Designing a Minibinder Against a Putative Restriction Endonuclease Domain

The target is a putative restriction endonuclease domain-containing protein from Bacillales.

Target sequence: MSIPQQSKSYSYADYLSWDDDVFCEVIDGMIISMSPSPTPLHQDIADELTAEFKIFLRNKDCRAFSAPIDVCLFANKEIKTKDIKDWVQPDLIVVCDENKIGEKNIIGAPDLVIEILSPSTAKNDRLIKYNSYEKAGVMEYWIVDPYNQTIEVYLLENGAYHRNGVYFKDDILKVHLLEDFQIDLNLIFKN

Starting binder sequence: NKELLIRTLKYIIEIAKKLLEAIKNAKEGDPEARKEINKLIVMLELEIDFFELVYEQYVEEEAEQ

A model of the two together, with the target as the first chain:
Amino acid sequence: MSIPQQSKSYSYADYLSWDDDVFCEVIDGMIISMSPSPTPLHQDIADELTAEFKIFLRNKDCRAFSAPIDVCLFANKEIKTKDIKDWVQPDLIVVCDENKIGEKNIIGAPDLVIEILSPSTAKNDRLIKYNSYEKAGVMEYWIVDPYNQTIEVYLLENGAYHRNGVYFKDDILKVHLLEDFQIDLNLIFKN
Amino acid sequence: NKELLIRTLKYIIEIAKKLLEAIKNAKEGDPEARKEINKLIVMLELEIDFFELVYEQYVEEEAEQ
Repeated sequence: MSIPQQSKSYSYADYLSWDDDVFCEVIDGMIISMSPSPTPLHQDIADELTAEFKIFLRNKDCRAFSAPIDVCLFANKEIKTKDIKDWVQPDLIVVCDENKIGEKNIIGAPDLVIEILSPSTAKNDRLIKYNSYEKAGVMEYWIVDPYNQTIEVYLLENGAYHRNGVYFKDDILKVHLLEDFQIDLNLIFKN
Repeated sequence: NKELLIRTLKYIIEIAKKLLEAIKNAKEGDPEARKEINKLIVMLELEIDFFELVYEQYVEEEAEQ
């Protein structure tokens, strides 16, 4: 299937009109991914990370959510769905502002976003998401690579991401958003 | 974006310097240096790959002006 030369711009209203079991991610009106079924490796890492965040956050003010959940990065409560041109389903998010938690979606930027790479992830999608999360004001962004068994951590400082570090299976990762929260990456990367 | 391009290049230089130091330590018999070298190689590959994406986008944007 060839891509048209004219840009096609999709809105969240268009997306909501589609079949309920269709998921896609859209940035600046352009579809950047369609959600294939995750591999067992991807799902295992996502589930382990979700467990770590859920246990830690049980008695805290921030909430963790796992995919699929729509995050309308640049939306507020007043915007109409026909004007929403950016939405994603990150593998894991942490939201500390309850006013961003809508009935059916997350409205605005989460405080932390985790994306787990898959074999089908296009290289351009990584840069597009990096720029979008930075622009949206996501304070902490993780890129998890199941193949290399690494986590790249970016922290937002004065409107720009700075690389905090690259963490490996034998590391203890400190979650910068959440005081006193550390994750033993040997629990995440079991093989 | 030129600022991101510069930042990624700075990260590459930082990692490359650490890799050179780790190689020197390995030659001097430091037993932990091999593990450090392996980690720094992965870090360098990741940063170079990201730099190439940023560079390709920068070049395309300049060509469209």

All structures and binding effects described here are computed, not measured.

The first trial is L4V/L46Y. Leu4, in the binder's first helix, rests against target Tyr130, and Leu46, in its second, lies on target Glu152. The mutant should bind far less avidly than the starting design. No reliable binding pose emerges, so there are no new contacts to explain the loss.

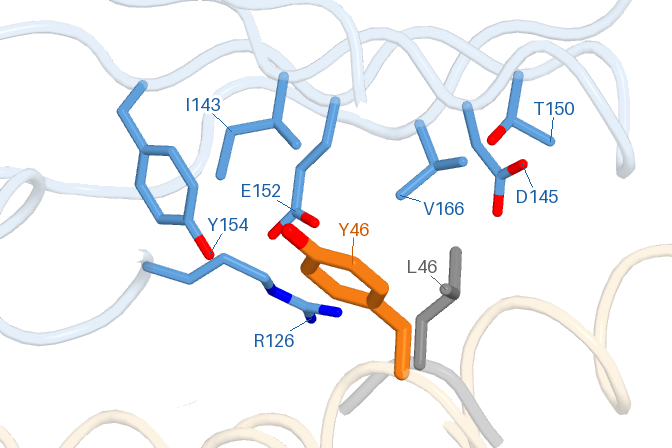
L46Y near target Glu152, Tyr154 and Val166, with the old side chain gray, the new one orange and target residues blue. These views use one predicted model apiece and draw its polar contacts as dashes; a bond that most other predictions lack is treated as absent in the text.

Trial 2 makes F50V/Q57F. Binder Phe50 covers target Leu127 and Tyr130, while Gln57 also touches Leu127. So edited, the binder is predicted to bind much less strongly. Phe57 still meets Leu127, but Val50 reaches only target Arg126, and binder Val54 loses Leu127. Valine is probably too small to cover this hydrophobic patch.

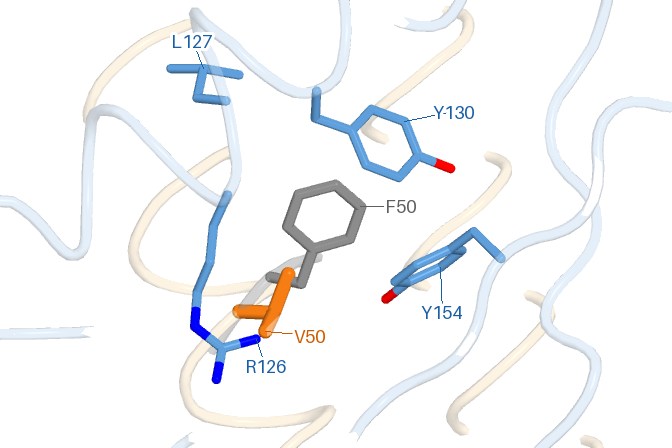
F50V with target Arg126, Leu127 and Tyr130.

Trial 3, L4Q/L46V, again replaces the leucines that touch target Tyr130 and Glu152. Predicted binding goes down sharply. Val46 retains Glu152, whereas Gln4 trades Tyr130 for a hydrogen bond to target Asn131. Binder Arg7 picks up target His162, and Leu53 replaces Val54 against Leu127. An exposed hydrogen bond may be poor compensation for nonpolar packing.

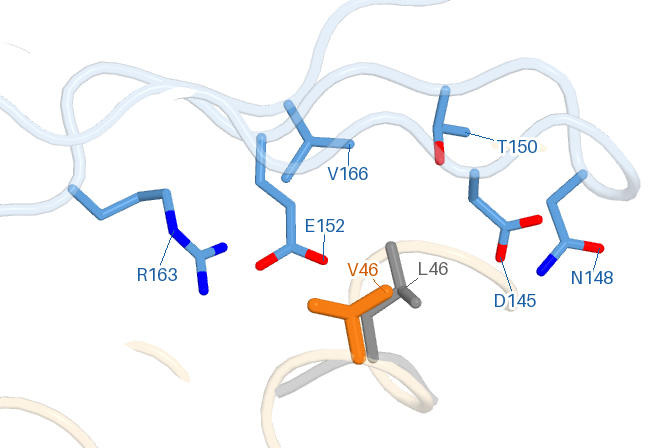
L46V with target Thr150, Glu152 and Val166.

Trial 4 is E14D/L46G. Binder Glu14 has no lasting contact with the target, and Leu46 lies against Glu152. The computed result is essentially unaltered binding, so the starting design is retained. Asp14 likewise finds no partner, and Gly46 only grazes target Arg126. Leucine's contact with Glu152 appears dispensable, which casts suspicion on L4Q in the previous trial.

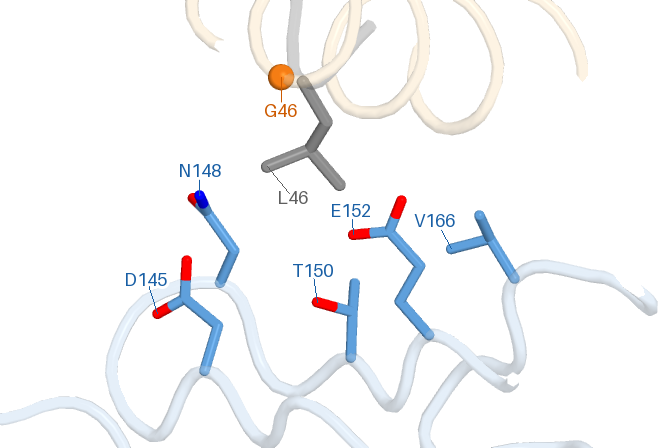
L46G with target Thr150, Glu152 and Val166.

In trial 5, K35I/F50Y, the residues replaced are a lysine that forms a salt bridge with target Asp170 and the phenylalanine on Leu127 and Tyr130. The prediction is much poorer binding. Ile35 has no stable partner, and the binder shifts: Tyr50 lies against target Tyr154 and Arg163, hydrogen bonding to the latter's backbone. Binder Leu46 and Leu53 gain contacts, but Leu4 and Arg7 lose theirs. The lost charge, the added hydroxyl or both may destabilize the original pose.

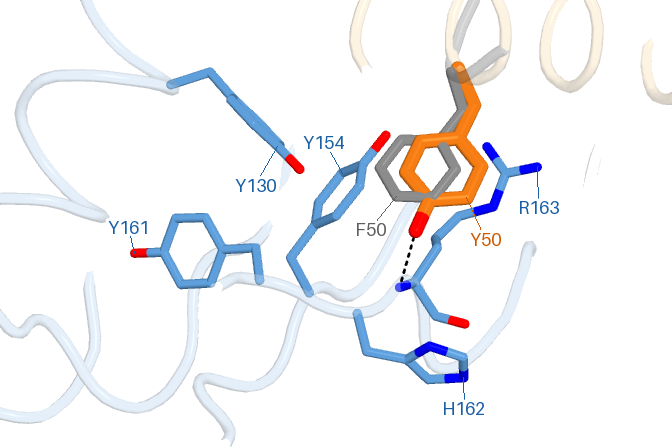
F50Y with target Tyr130, Tyr154 and Arg163, the old binder overlaid on the new pose.

Trial 6 introduces I15K/K39L. Binder Ile15 makes no regular target contact, while Lys39 lies along target Phe168 and pairs with Asp170 and Asp171. The mutant should bind far less avidly than the best design so far. The complex cannot be modelled with confidence. Leucine cannot form salt bridges, which offers one explanation, although Lys15 might also disturb the binder's fold.

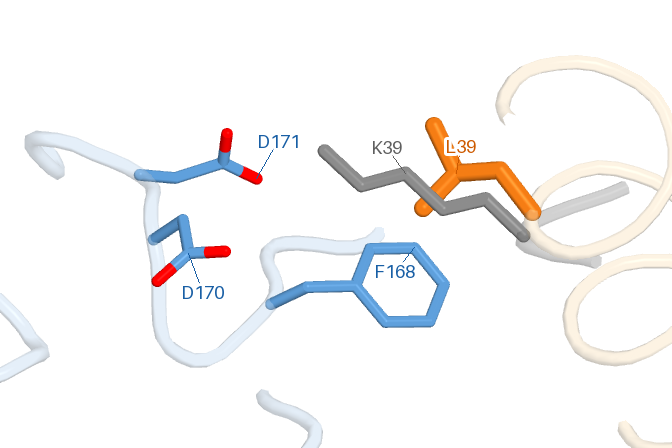
K39L with target Phe168, Asp170 and Asp171.

Trial 7, L4A/Q57D, alters the binder's contacts with target Tyr130 and Leu127, respectively. With these substitutions, it is expected to bind much less strongly. Ala4 no longer holds onto the target. Asp57 stays against Leu127, but binder Val54 comes away from it. Both the lost packing and a charge beside a hydrophobic side chain are plausible costs.

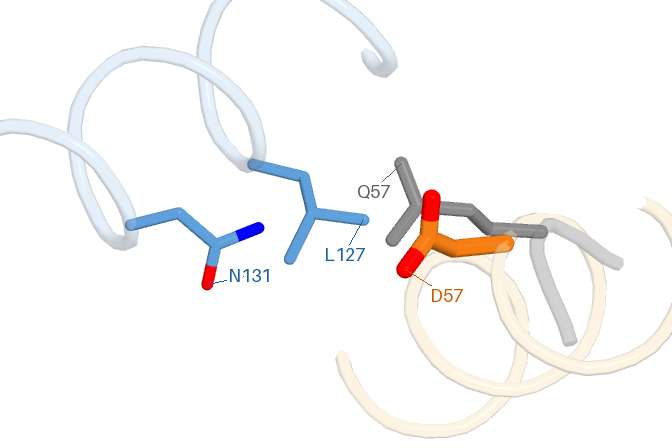
Q57D with target Leu127 and Asn131.

Trial 8 combines L4M/I15R, replacing the leucine on target Tyr130 and an isoleucine with no consistent target partner. Predicted binding goes down. Met4 keeps Tyr130 and adds Leu127, but Arg15 sits close to target Arg163. Repulsion between the arginines may outweigh any benefit from the extra packing.

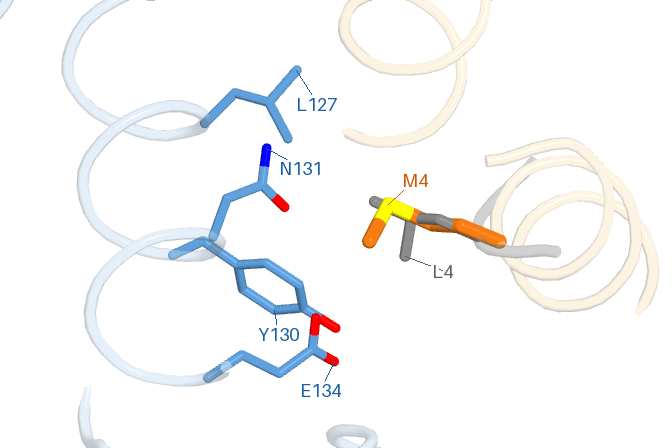
L4M with target Leu127 and Tyr130.

Trial 9 is Y11F/L53F. Binder Tyr11 rests on target Arg163 and hydrogen bonds to its backbone, while Leu53 touches target Lys123. The calculation gives much weaker binding. Phe11, lacking the hydroxyl, hardly reaches Arg163, and Phe53 lies on Leu127 and Tyr130. Binder Asp49 gains a salt bridge to Lys123, but Val54 and Gln57 lose Leu127, and Arg7 loses its hydrogen bond to the backbone of target Tyr161. The new ring at 53 may crowd out its neighbors.

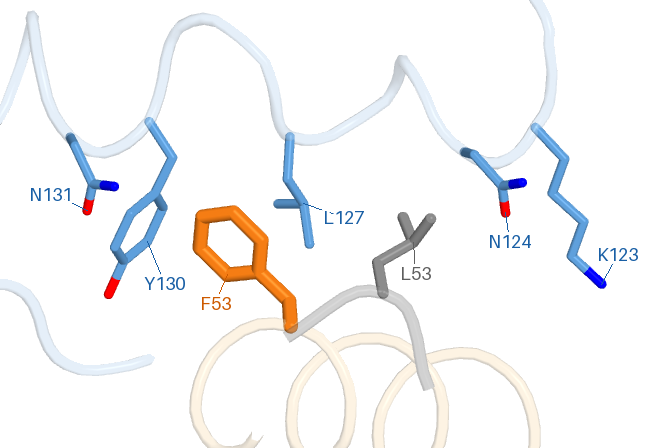
L53F with target Lys123, Leu127 and Tyr130.

Trial 10, L46A/F50L, shrinks the binder side chains on target Glu152 and on the Leu127 and Tyr130 patch. Far poorer binding is predicted. No dependable pose is found. Since position 46 tolerated glycine, removal of the ring at 50 is the likelier cause.

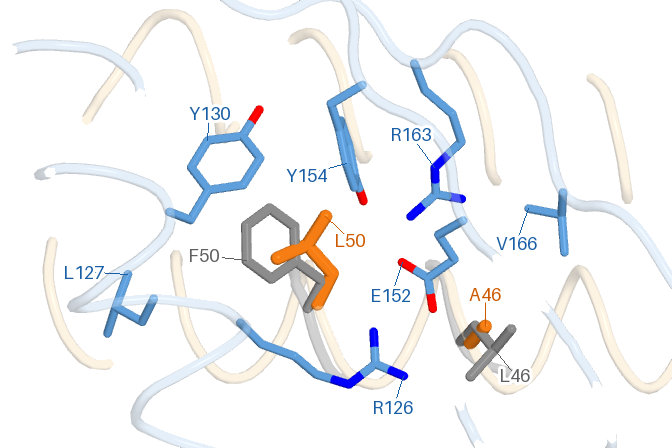
L46A/F50L with target Leu127, Tyr130 and Glu152.

Trial 11 makes M43F/L53T. Binder Met43 nestles against target Val166 and Phe168, and Leu53 touches Lys123. The mutant should bind much less avidly than the best design so far. Its placement on the target is uncertain, so the cause is unresolved. A rigid ring may not fit at 43, and threonine is both shorter than leucine and less suited to a helix.

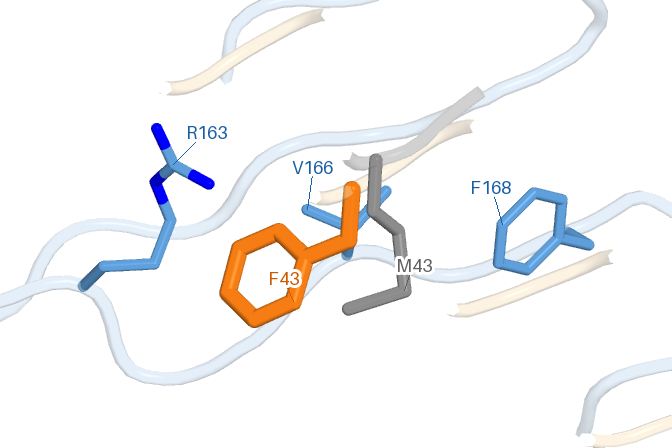
M43F with target Val166 and Phe168.

Trial 12, M43I/F50W, changes the methionine on target Val166 and Phe168 and the phenylalanine on Leu127 and Tyr130. The edited binder is predicted to bind more strongly, and both substitutions are carried forward. Ile43 preserves methionine's contacts. Trp50 keeps Leu127 and Tyr130, extends to target Arg126 and Ile143, and makes hydrogen bonds with Glu152 and Tyr154. Binder Leu46 gains Val166, although Arg7 loses its salt bridge to target Glu134. The indole, with a broad face and a polar NH, seems well matched to this mixed surface, but its effect is not separated from that of Ile43.

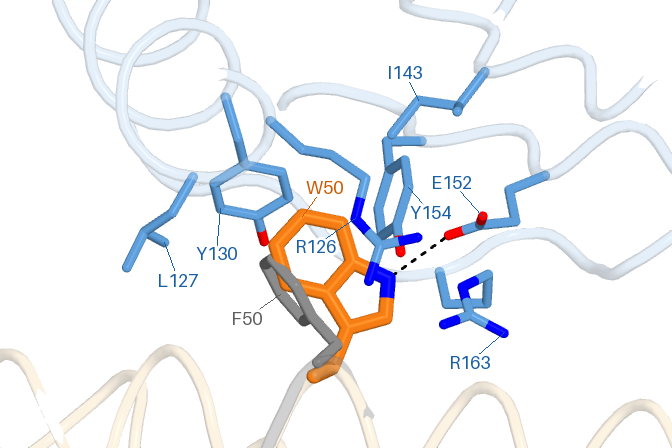
F50W with target Arg126, Leu127, Tyr130, Ile143, Glu152 and Tyr154.

Trial 13 adds K39E/V54T to this new design. Binder Lys39 contacts target Phe168, Asp170 and Asp171, and Val54 touches Leu127. Modelled binding goes down. Glu39 keeps Phe168 but brings a negative charge near Asp170, Thr54 only brushes Leu127, and binder Leu46 loses Val166. Repulsion and looser packing probably both contribute.

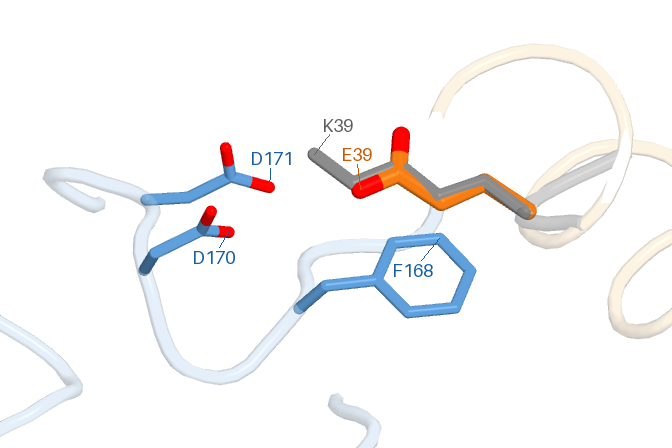
K39E with target Phe168, Asp170 and Asp171.

Trial 14 is L4M/L46F. Binder Leu4 sits on target Tyr130, and Leu46 on Glu152 and Val166. The computed outcome is much weaker binding. Met4 again spans Leu127 and Tyr130, and Phe46 meets Arg126 and Glu152. However, binder Arg7 and Tyr11 lose their hydrogen bonds to the target backbone, Trp50 loses Ile143, and Glu47 comes near the like-charged Glu152. The ring at 46 may wedge the interface out of position.

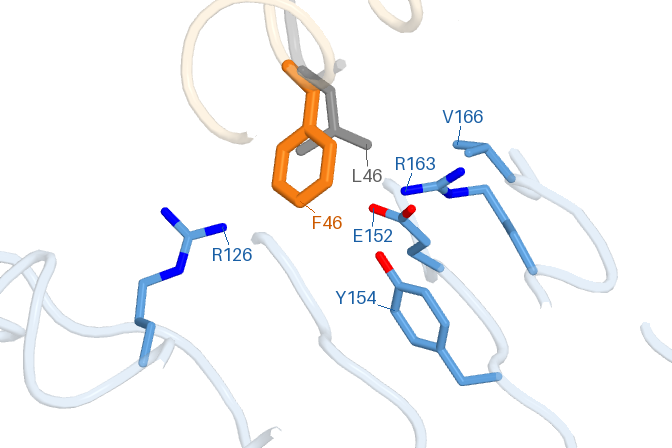
L46F with target Arg126, Glu152 and Val166.

Trial 15, L46I/E47S, replaces the same leucine on target Glu152 and Val166, together with a glutamate that forms a salt bridge to target Arg163. The prediction is improved binding, and this becomes the best design so far. Ile46 touches only Glu152, and Ser47 hydrogen bonds to Arg163. These contacts do not readily explain the gain, though removing a negative charge from the vicinity of Glu152 could help.

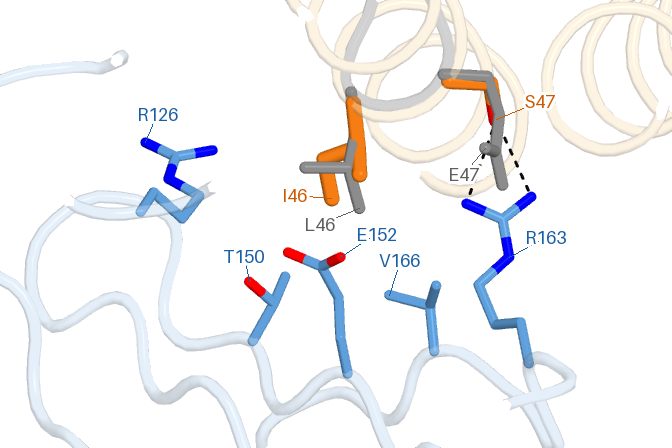
L46I/E47S with target Glu152, Arg163 and Val166.

Trial 16 introduces K39F/Q57F. Binder Lys39 lies on target Phe168 while pairing with Asp170 and Asp171, and Gln57 touches Leu127. The mutant should bind far less avidly than the best design so far. Phe39 retains only Phe168, while Phe57 contacts target Asn124 and Leu127. Loss of the salt bridges fits the other results at 39, but Phe57 also appeared in trial 2 and may share responsibility.

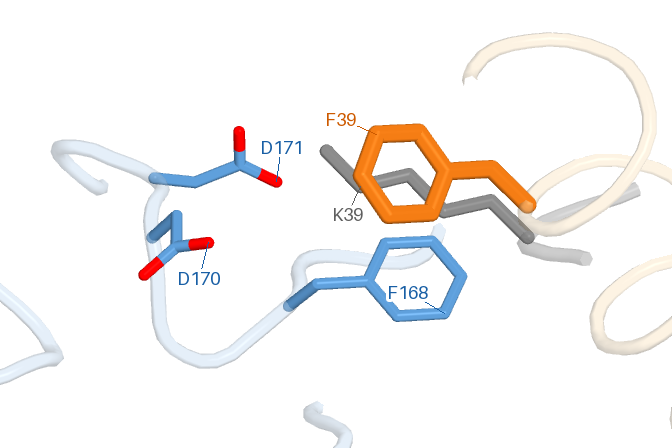
K39F with target Phe168, Asp170 and Asp171.

Trial 17 is Y11F/L53E. Binder Tyr11 engages target Arg163 through packing and a backbone hydrogen bond, and Leu53 now touches both Lys123 and Leu127. So changed, the binder is expected to bind much less strongly. Phe11 lies against Tyr154 and Arg163 without the hydrogen bond. Glu53 keeps Lys123 and exchanges Leu127 for a salt bridge to Arg126, while binder Arg7 regains Glu134. The added charge pairs apparently do not repay what is lost.

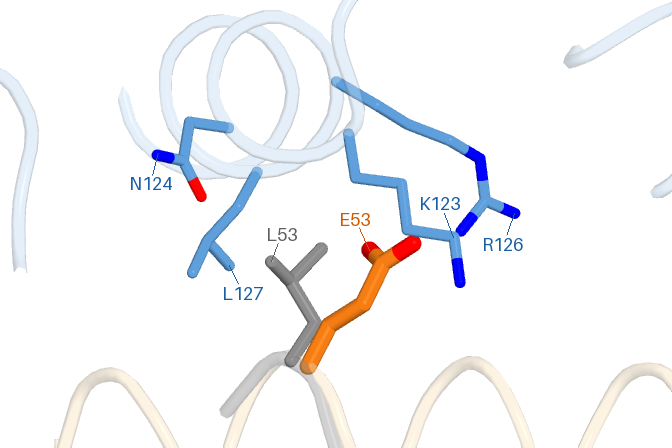
L53E with target Lys123, Arg126 and Leu127.

Trial 18, Y11W/S47D, replaces binder residues that each hydrogen bond to target Arg163, the tyrosine also packing against it. Predicted binding stays about the same, and the substitutions are not adopted. Trp11 covers target Tyr154 and Arg163, and Asp47 forms a salt bridge with Arg163. The larger ring or the charge pair may offset the lost hydrogen bonds, so tyrosine's hydroxyl does not appear indispensable.

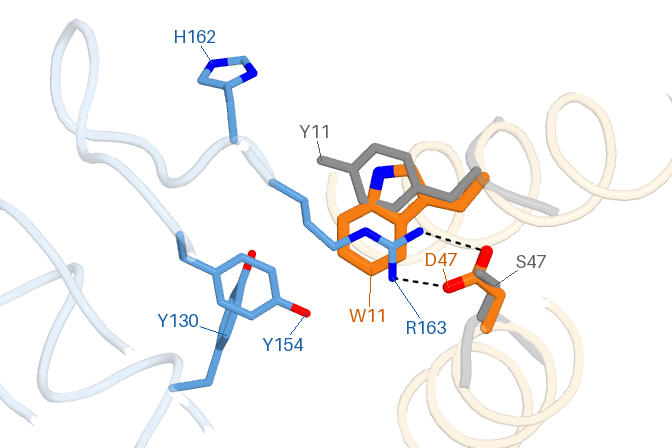
Y11W/S47D with target Tyr154 and Arg163.

The best design overall comes from trial 15 and carries M43I/L46I/E47S/F50W. It is predicted to bind far better than the starting design, with a confidently modelled interface.

Final binder sequence: NKELLIRTLKYIIEIAKKLLEAIKNAKEGDPEARKEINKLIVILEISIDWFELVYEQYVEEEAEQ

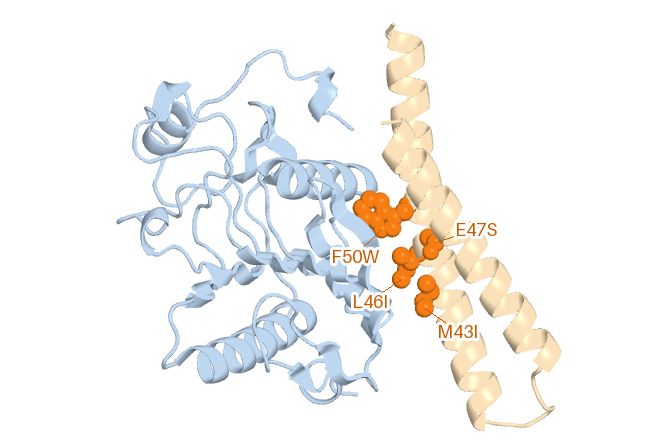
The final complex, with the target pale blue, the binder pale orange and side chains that differ from the start as orange spheres.

Because every trial pairs substitutions, preferences at single positions remain inferences. The predictions favor tryptophan at binder position 50, covering target Leu127, Tyr130 and Ile143 while hydrogen bonding to Glu152 and Tyr154. Around it they favor Leu4 on Tyr130, and Leu53, Val54 and Gln57 on Leu127. At the other end of the interface, they favor isoleucine at 43 against Val166 and Phe168, and lysines at 35 and 39 facing the acidic Asp170 and Asp171 region.

Target Arg163 is well served by tyrosine at 11 and serine at 47, with tryptophan and aspartate together a comparable alternative, while binder Arg7 holds the backbone of Tyr161. Position 46 accepts isoleucine, and even glycine in one pairing, but designs with a ring there fare badly. The predictions also argue against shrinking positions 4 or 50, placing tyrosine at 50 or phenylalanine at 11, 43, 53 or 57, removing the positive charge at 35 or 39, and putting like charges beside target Arg163 or Asp170.